Target, fibrillin from Sphingomonadales: MADVAALKVELISVASQTDNGFEAGGAAVDRIKVLSAALESANPTPDPAQQAEMLRGRWQLLYSSFGLERETTLARLSFNVLPKIGVRVNSVWQEVQPERALYDNIVECEEGPVIVEGRYAAQSGSRLGVEFYRAFSVLGMDHYDGAIDNGKIPSLHSDVTFLDRDFRLNRGGFGNLYVLQLIDRSPSVWSRDL

Starting antibody Fv: VH: EVQLLESGGGLVQPGGSLRLSCAASGFDFVNYMMAWVRQAPGKGLEWVSRIGIFTDKKHYADSVKGRFTISRDNSKNTLYLQMNSLRAEDTAVYYCAGFGYVVIKKKGKKKKVLVGHWGQGTLVTVSS VL: DIQMTQSPSSLSASVGDRVTITCRASQSVYNYLAWYQQKPGKAPKLLIYKTSILQTGVPSRFSGSGSGTEFSLTISGLQPDDFATYYCQQYFSKRWTFGQGTKVEIK

The predicted pose of the binder on its target:
Amino acid sequence: MADVAALKVELISVASQTDNGFEAGGAAVDRIKVLSAALESANPTPDPAQQAEMLRGRWQLLYSSFGLERETTLARLSFNVLPKIGVRVNSVWQEVQPERALYDNIVECEEGPVIVEGRYAAQSGSRLGVEFYRAFSVLGMDHYDGAIDNGKIPSLHSDVTFLDRDFRLNRGGFGNLYVLQLIDRSPSVWSRDL
Amino acid sequence: EVQLLESGGGLVQPGGSLRLSCAASGFDFVNYMMAWVRQAPGKGLEWVSRIGIFTDKKHYADSVKGRFTISRDNSKNTLYLQMNSLRAEDTAVYYCAGFGYVVIKKKGKKKKVLVGHWGQGTLVTVSS
Amino acid sequence: DIQMTQSPSSLSASVGDRVTITCRASQSVYNYLAWYQQKPGKAPKLLIYKTSILQTGVPSRFSGSGSGTEFSLTISGLQPDDFATYYCQQYFSKRWTFGQGTKVEIK
């Protein structure tokens, strides 16, 4: 007896208590696996990667199953285009701008943000192809900026496996699960020319 | 004890040159981003230039670009500003500032906090 | 360059008052905003960075808030030591800009 709304509320609750997955014990990880699979089998939105207006906006990462480290470096967050300077990750969010095909990951660190700018295209009904081209960071009051050469990194994708008006599940390479909740859809105030 | 001490200010005619120095002590200079900020008499703060911990990362305000050169000598813990083709509107007190993270321990937890250090300033007067 | 506009340009207040200074950016600076205090004849002093994080040694009566293009500095329970000029500064851009300043004077 799978009530999609009830499953979603529970997944948000469990995921939110993991601090992006950093504080996830084995029981929370197992529960997230069960809830995410149930939601994915009941996805209400056909061809979710093609639903530009539903993908639009700012999305808070609630949980990542692996690949996110609490203590890391600018280099590790930026495909090695930024220096090996240590940072501590607090939160992650994403901005999707379909009219410009933009797909930005923003890692909020204690020392400052790391922004990884990207483009995307729907490659199927569920798959987004993603191409990151620049990373930058403002640490303290200093700037770091680097161009990402896509010929030197693997092709990336993100499968939209559940989508409704304020929540989505994505799966990346190696099946990594991302649980995301909409912050808002207001126009971007982000300037890429700075 | 932390200290930033500017020197090299003075009276100079338009078109002239000056070199400002900022001697740093009491902190880990090499890991601080450094900046020059100026203040004309009776006016607000105006950013002039900054240099990152990597010495090839330099930025300038449009009003000084091409005329001023920022540099640092990490072996001497000293920041410099070479000012050429000086104009009357360059008249100001020039402050040296440095910004960096320090690690503190509070209730057993490590925490990075940003620290900003400022010198007392050196006056540059550009007048015929 | 990102223009930073402070309001008001000056204010008069009494000890114990709550004062609020605002800072508007011409485009988003996210939360990369700092506040400085400057007393006559002295260098600026960093009070707040990243919109709301107090510098070590800054009294808790100072607070900062805002995001994007709108920011404020609040002093709750103004003290004699707080009569000074205050500047906001964005450091989101490679090219820093300051607000024009707000002078807080004794009423």

The site centred on the target's Gly140–Met141 turn and the strand from Asp142 to Asp145, flanked by the Glu110–Glu111 loop and the C-terminal stretch from Val189 to Leu194. Hydrophobic side chains from both the heavy chain (HC) and the light chain (LC) surrounded Met141. Binder residues always carry HC or LC here, and residues without a prefix are the target's. Numbering is sequential along each chain. Every structure and every effect on binding described here was computed, not measured.

The first variant combined HC Met33Leu and LC Phe92Tyr. According to the prediction, it bound about as well as its parent, the starting design. HC Leu33 still lay against Asp142 but no longer reached Met141. LC Tyr92 added a hydrogen bond to the Ser191 backbone and exchanged its contact with Trp190 for one with Ser191. Gains and losses may have cancelled, and neither substitution was kept.

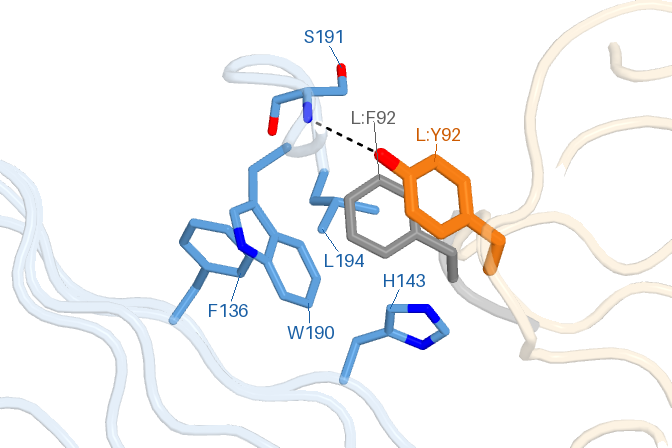
LC Phe92Tyr near Trp190, Ser191 and Leu194, with the old side chain gray, the new one orange and target residues blue. Here and below, any dashes link polar atoms that lie close in one sampled model; the discussion ignores those that don't recur across predictions.

Versus the parent, the variant with HC Lys57Tyr and LC Ser28Lys was predicted to be about an equally good binder. HC Lys57 had only grazed the target, whereas the tyrosine rested on Pro83 and Tyr144. However, HC Phe54 lost its own contact with Tyr144, so one ring may simply have replaced another. LC Lys28 met Val189 as the serine had. The parent stayed unchanged.

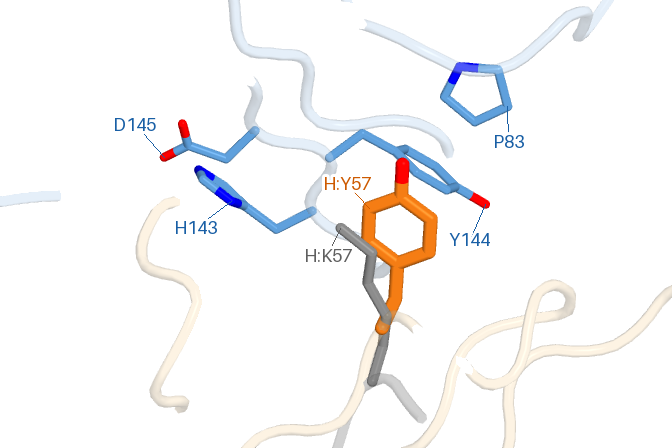
HC Lys57Tyr with target Pro83, His143, Tyr144 and Asp145.

In comparison to the parent, the binder carrying HC Lys112Tyr showed a large loss of predicted affinity. This CDR-H3 lysine had lain along Glu111 and formed a salt bridge with it, which a neutral ring cannot do. The lost charge pair was a likely cause, although the variant could not be placed reliably on the target. It was dropped.

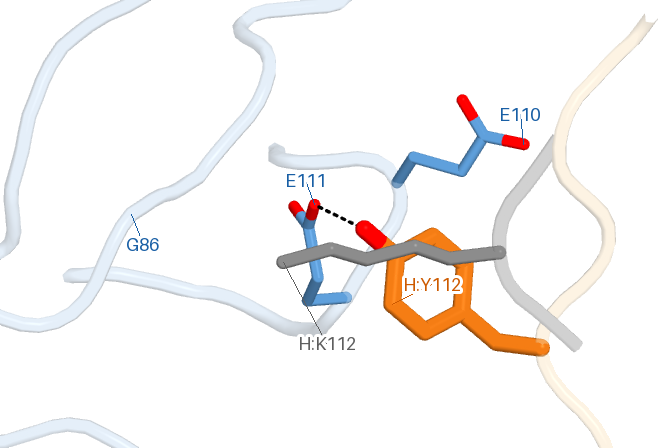
HC Lys112Tyr with target Gly86, Glu110 and Glu111.

LC Gln89Phe, when placed in the parent, shifted predicted binding unfavorably and was not kept. The glutamine, at the base of CDR-L3, had made only marginal contact with Met141. A bulky ring may have crowded the residues around that methionine, but no dependable structure was obtained to show this.

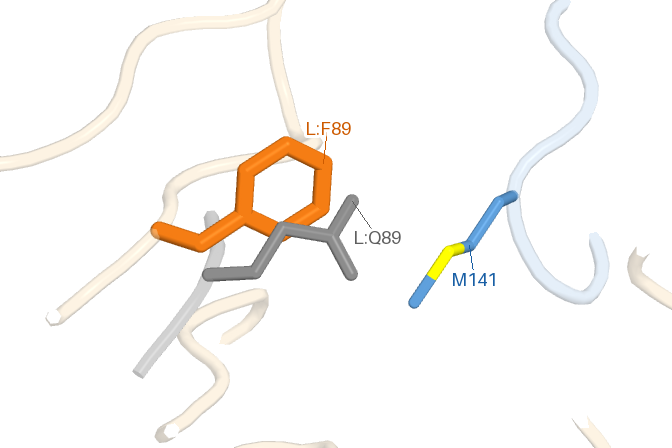
LC Gln89Phe beside target Met141.

Next came HC Phe54His with LC Lys50Gly, and predicted affinity improved. In CDR-H2, HC Phe54 had rested on Pro83 and Tyr144, while in CDR-L2, LC Lys50 had hydrogen-bonded to the Cys109 backbone. Neither replacement held a lasting contact. LC Trp96 also lost its hydrogen bond to the Met141 backbone, and HC Lys109 came near the similarly charged Arg88. These changes did not explain the gain, and neither substitution could be credited alone. This variant became the parent.

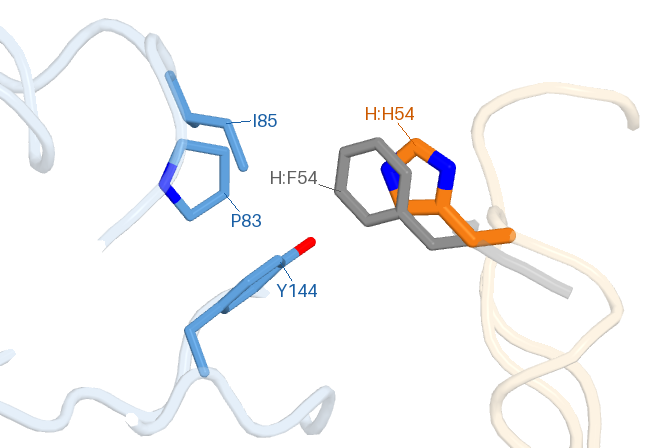
HC Phe54His with target Pro83, Ile85 and Tyr144.

The variant with HC Lys110Met and HC Lys112Leu was set against the new parent, and its modelled binding was far inferior. HC Lys110 had merely brushed Glu110, but HC Lys112 had made the salt bridge to Glu111 and a backbone hydrogen bond to Glu110. The variant had no reliable binding geometry and was discarded. Together with the earlier tyrosine result, this pointed to a need for positive charge at HC 112, though HC Lys110Met may have contributed.

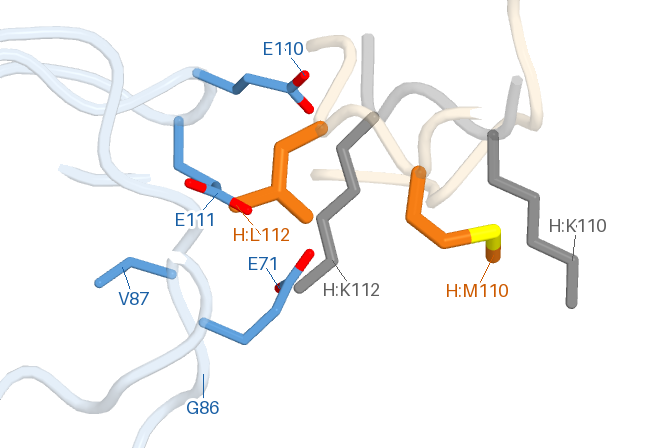
HC Lys112Leu and HC Lys110Met, laid onto the earlier design's pose, near target Val87, Glu110 and Glu111.

HC Lys57Tyr was then tried alone and, according to the prediction, bound worse than the parent. In this background the lysine formed a salt bridge with Asp142 and a hydrogen bond to the His143 backbone. Tyrosine gave these up to lie on Pro83 and Tyr144 again, and LC Tyr91 lost its backbone bond to His143. The substitution probably cost more than in the earlier pairing because the lysine now had polar partners. The lysine was retained.

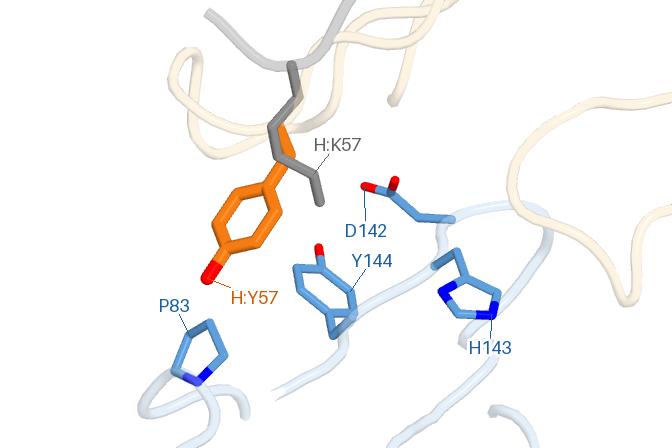
HC Lys57Tyr with target Pro83, Asp142, His143 and Tyr144.

Versus the parent, the variant with HC Gly52Ile and LC Tyr91Trp was predicted to be much the weaker binder. The isoleucine pressed against Asp142, and HC Arg50 lost its salt bridge to that residue. The tryptophan gained a hydrogen bond to the Gly140 backbone but left Val138, while HC Tyr101 came away from Glu111. Extra bulk around the turn seemed to disturb its existing partners, though the two effects could not be separated. Both were dropped.

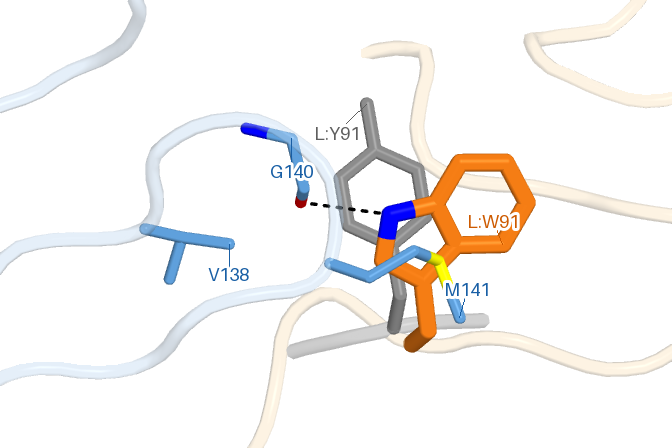
LC Tyr91Trp with target Val138, Gly140 and Met141.

Compared with the parent, the binder carrying HC Leu114Val showed essentially no change in computed affinity. The shorter CDR-H3 side chain still covered Gly140 and Met141, suggesting that either aliphatic residue could fill this spot. HC Tyr101 lost its hydrogen bond to the Gly140 backbone, and HC Lys109 moved away from Arg88. The leucine stayed.

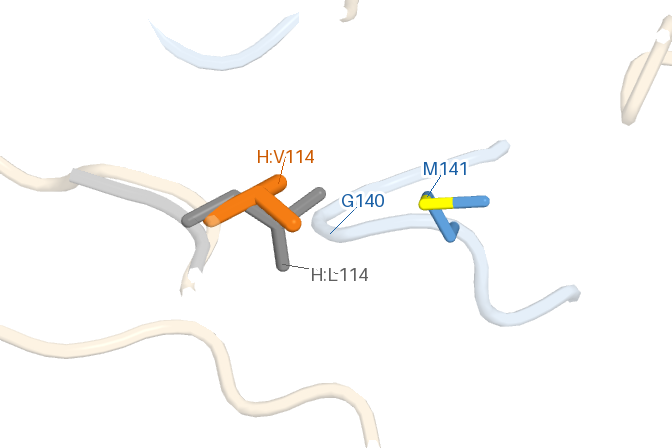
HC Leu114Val at target Gly140 and Met141, with the old binder laid onto the new pose.

HC Tyr101Leu, when placed in the parent, shifted predicted binding favorably. The CDR-H3 tyrosine had lain across Glu111, Leu139 and Gly140, hydrogen-bonding to the backbones of Glu111 and Gly140. Leucine covered the same residues without those bonds. The patch may have rewarded nonpolar fit more than hydrogen bonding, since a buried polar group must first give up its bonds to water. The substitution was carried forward.

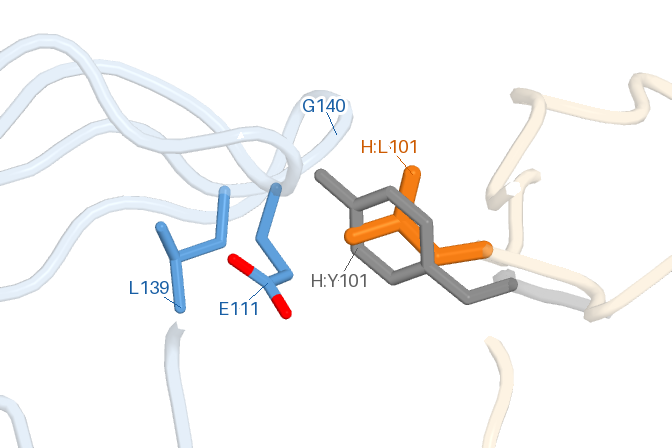
HC Tyr101Leu with target Glu111, Leu139 and Gly140.

LC Tyr32Arg and LC Phe92Ile were introduced together, and predicted affinity improved greatly. LC Arg32 lay on Pro113 and Val138 as the tyrosine had, without forming a salt bridge. LC Ile92 kept the backbone bond to His143 and the contact with Leu194, but gave up Phe136 and Trp190. The gains appeared elsewhere, as hydrogen bonds to the target backbone from LC Ser28 to Trp190, LC Tyr30 to Val189 and HC Arg50 to Met141. Replacing the rings may have let CDR-L1 settle against the C-terminal loop, but neither substitution was isolated. Both passed into the new parent.

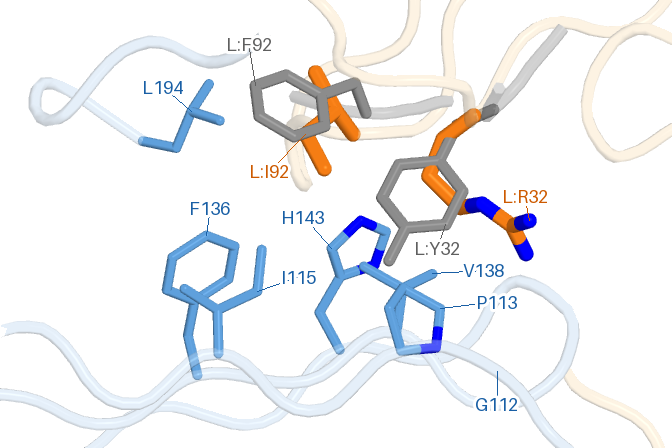
LC Phe92Ile and LC Tyr32Arg with target Pro113, Phe136, Val138, His143 and Leu194.

The variant with LC Ser28Asn and LC Asn31Ser was set against this parent, and its predicted binding was inferior. LC Ser28 had fitted closely against Val189 and Trp190 and bonded to their backbones, whereas asparagine hardly reached the target. LC 31 made little contact in either form. Nearby, LC Tyr30 lost its hydrogen bonds to Trp93 and Glu108, and a new salt bridge from LC Arg32 to Glu108 apparently did not compensate. The pair was not kept.

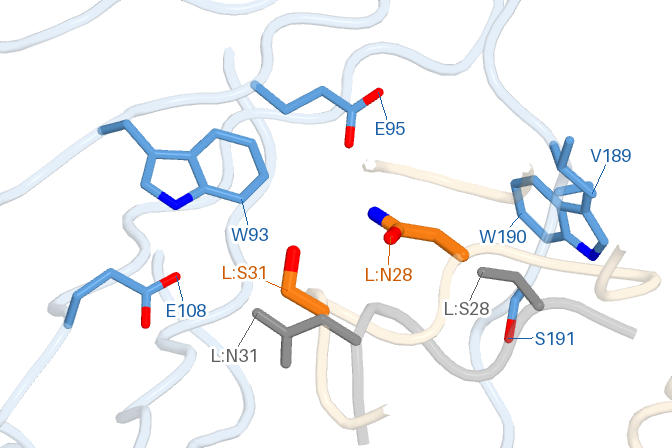
LC Ser28Asn and LC Asn31Ser with target Trp93, Glu108, Val189 and Trp190.

According to the prediction, the variant with LC Tyr30Met and LC Ile92Arg bound worse than the parent. LC Tyr30 had nestled among Trp93, Glu108, Pro113, Val189 and Trp190, combining a broad ring with hydrogen bonds. Methionine retained only the Trp190 contact, and LC Ser28 lost its bonds to the target backbone. LC Arg92 preserved the isoleucine's contacts and added Trp190, so removal of the tyrosine was the likelier cause. The parent was retained.

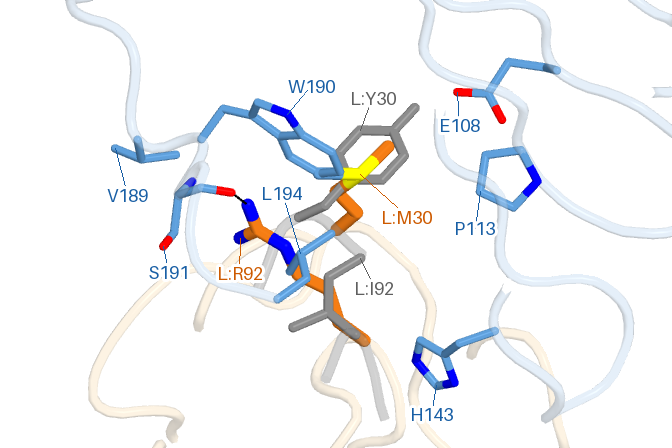
LC Tyr30Met and LC Ile92Arg with target Glu108, Pro113, His143, Trp190 and Leu194.

Versus the parent, the variant with LC Ser28Gly and LC Asn31Asp was expected to be a comparable binder. Glycine lost the serine's contacts but formed a main-chain hydrogen bond with the Ser191 backbone, while the aspartate found no stable partner. Unlike in the LC Asn28 variant, LC Tyr30 kept its bonds. Small size at LC 28 may therefore have mattered more than the hydroxyl, although LC 31 changed in both cases. Neither substitution was adopted.

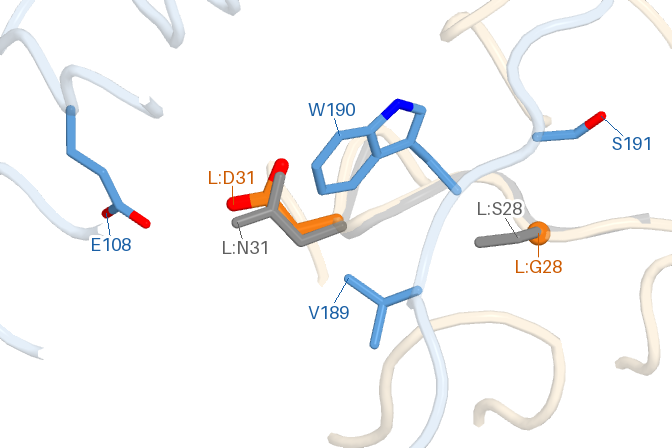
LC Ser28Gly and LC Asn31Asp with target Glu108, Val189, Trp190 and Ser191.

In comparison to the parent, the binder carrying LC Gln89Val and LC Tyr91Leu showed a large loss of modelled affinity. LC Leu91 still touched Met141 but lacked the tyrosine's Val138 contact and backbone bond to His143. LC Val89 did not engage the target, and the salt bridge from LC Lys94 to Asp145 disappeared. As with tryptophan at LC 91, the result suggested that tyrosine fitted this space particularly well, though a supporting role for LC Gln89 was also plausible. The variant was discarded.

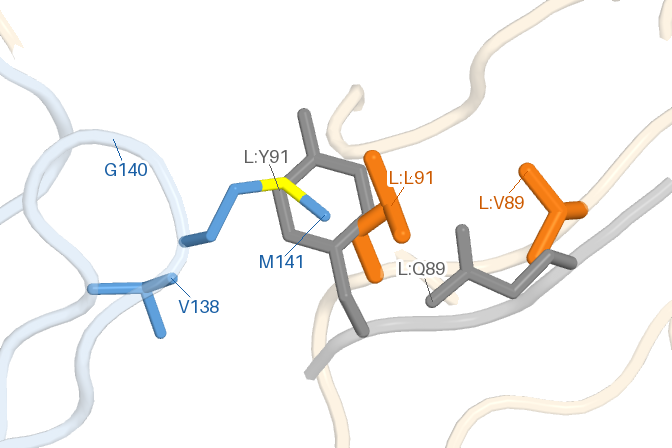
LC Tyr91Leu and LC Gln89Val with target Val138, Gly140 and Met141.

HC Gly52Ser, when placed in the parent, left predicted binding about where it was and was not carried forward. Like glycine, serine only skirted Asp142. The HC Arg50 salt bridge survived, as it had not in the variant containing HC Ile52, so there appeared to be room here for a small side chain.

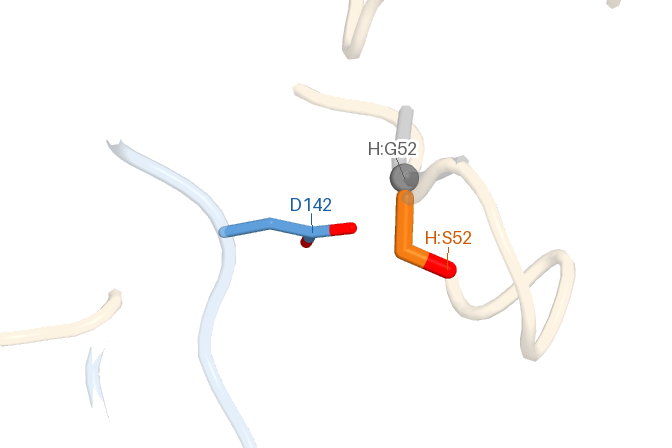
HC Gly52Ser beside target Asp142.

With LC Ile92Val, predicted affinity was roughly maintained. Valine kept the backbone bond to His143 and the Leu194 contact, and also touched Trp190. That bond persisted with every residue tried at LC 92, consistent with its needing no particular side chain. The parent stayed as it was.

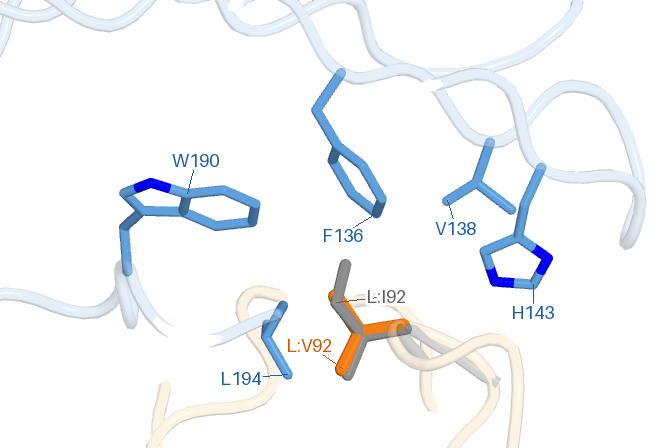
LC Ile92Val with target His143, Trp190 and Leu194.

The best design overall carried HC Phe54His, HC Tyr101Leu, LC Tyr32Arg, LC Lys50Gly and LC Phe92Ile. It was predicted to bind far better than the starting design, and its interface was modelled with confidence.

Final design: VH: EVQLLESGGGLVQPGGSLRLSCAASGFDFVNYMMAWVRQAPGKGLEWVSRIGIHTDKKHYADSVKGRFTISRDNSKNTLYLQMNSLRAEDTAVYYCAGFGLVVIKKKGKKKKVLVGHWGQGTLVTVSS VL: DIQMTQSPSSLSASVGDRVTITCRASQSVYNRLAWYQQKPGKAPKLLIYGTSILQTGVPSRFSGSGSGTEFSLTISGLQPDDFATYYCQQYISKRWTFGQGTKVEIK

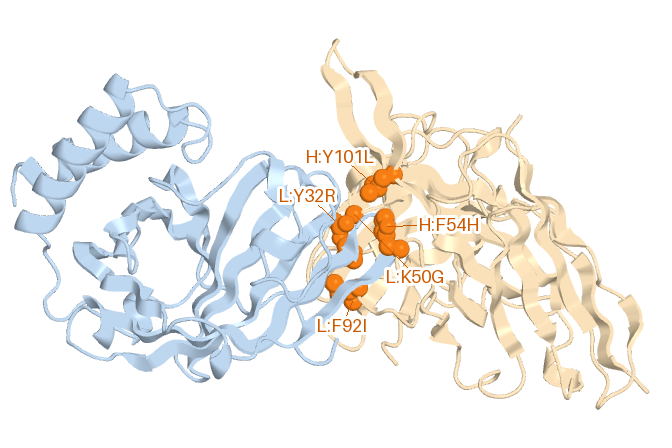
The whole final complex, with the target pale blue, the binder pale orange and side chains that differ from the start as orange spheres.

Overall, the predictions favored a hydrophobic enclosure for Met141, formed by HC Met33, HC Phe99, HC Leu114, LC Tyr91 and LC Trp96. Valine also served at HC 114, and leucine was preferred to tyrosine at HC 101. Around this core they favored positive side chains facing the target's acids: HC Lys112 at Glu111, HC Arg50 at Asp142 and LC Lys94 at Asp145, with lysine also retained at HC 57. The CDR-L3 backbone held His143. Toward the C-terminal loop, the favored arrangement was tyrosine at LC 30, serine or glycine at LC 28, and LC Arg32 together with isoleucine or valine at LC 92.

The predictions argued most directly against losing the lysine at HC 112 and against phenylalanine at LC 89. On the evidence of paired substitutions, they also disfavored bulk at HC 52 and replacing the tyrosine at LC 30 or LC 91. No variant that introduced phenylalanine, tyrosine or tryptophan improved predicted binding, whereas every improvement included replacing such a ring while leaving the side chains around Met141 in place.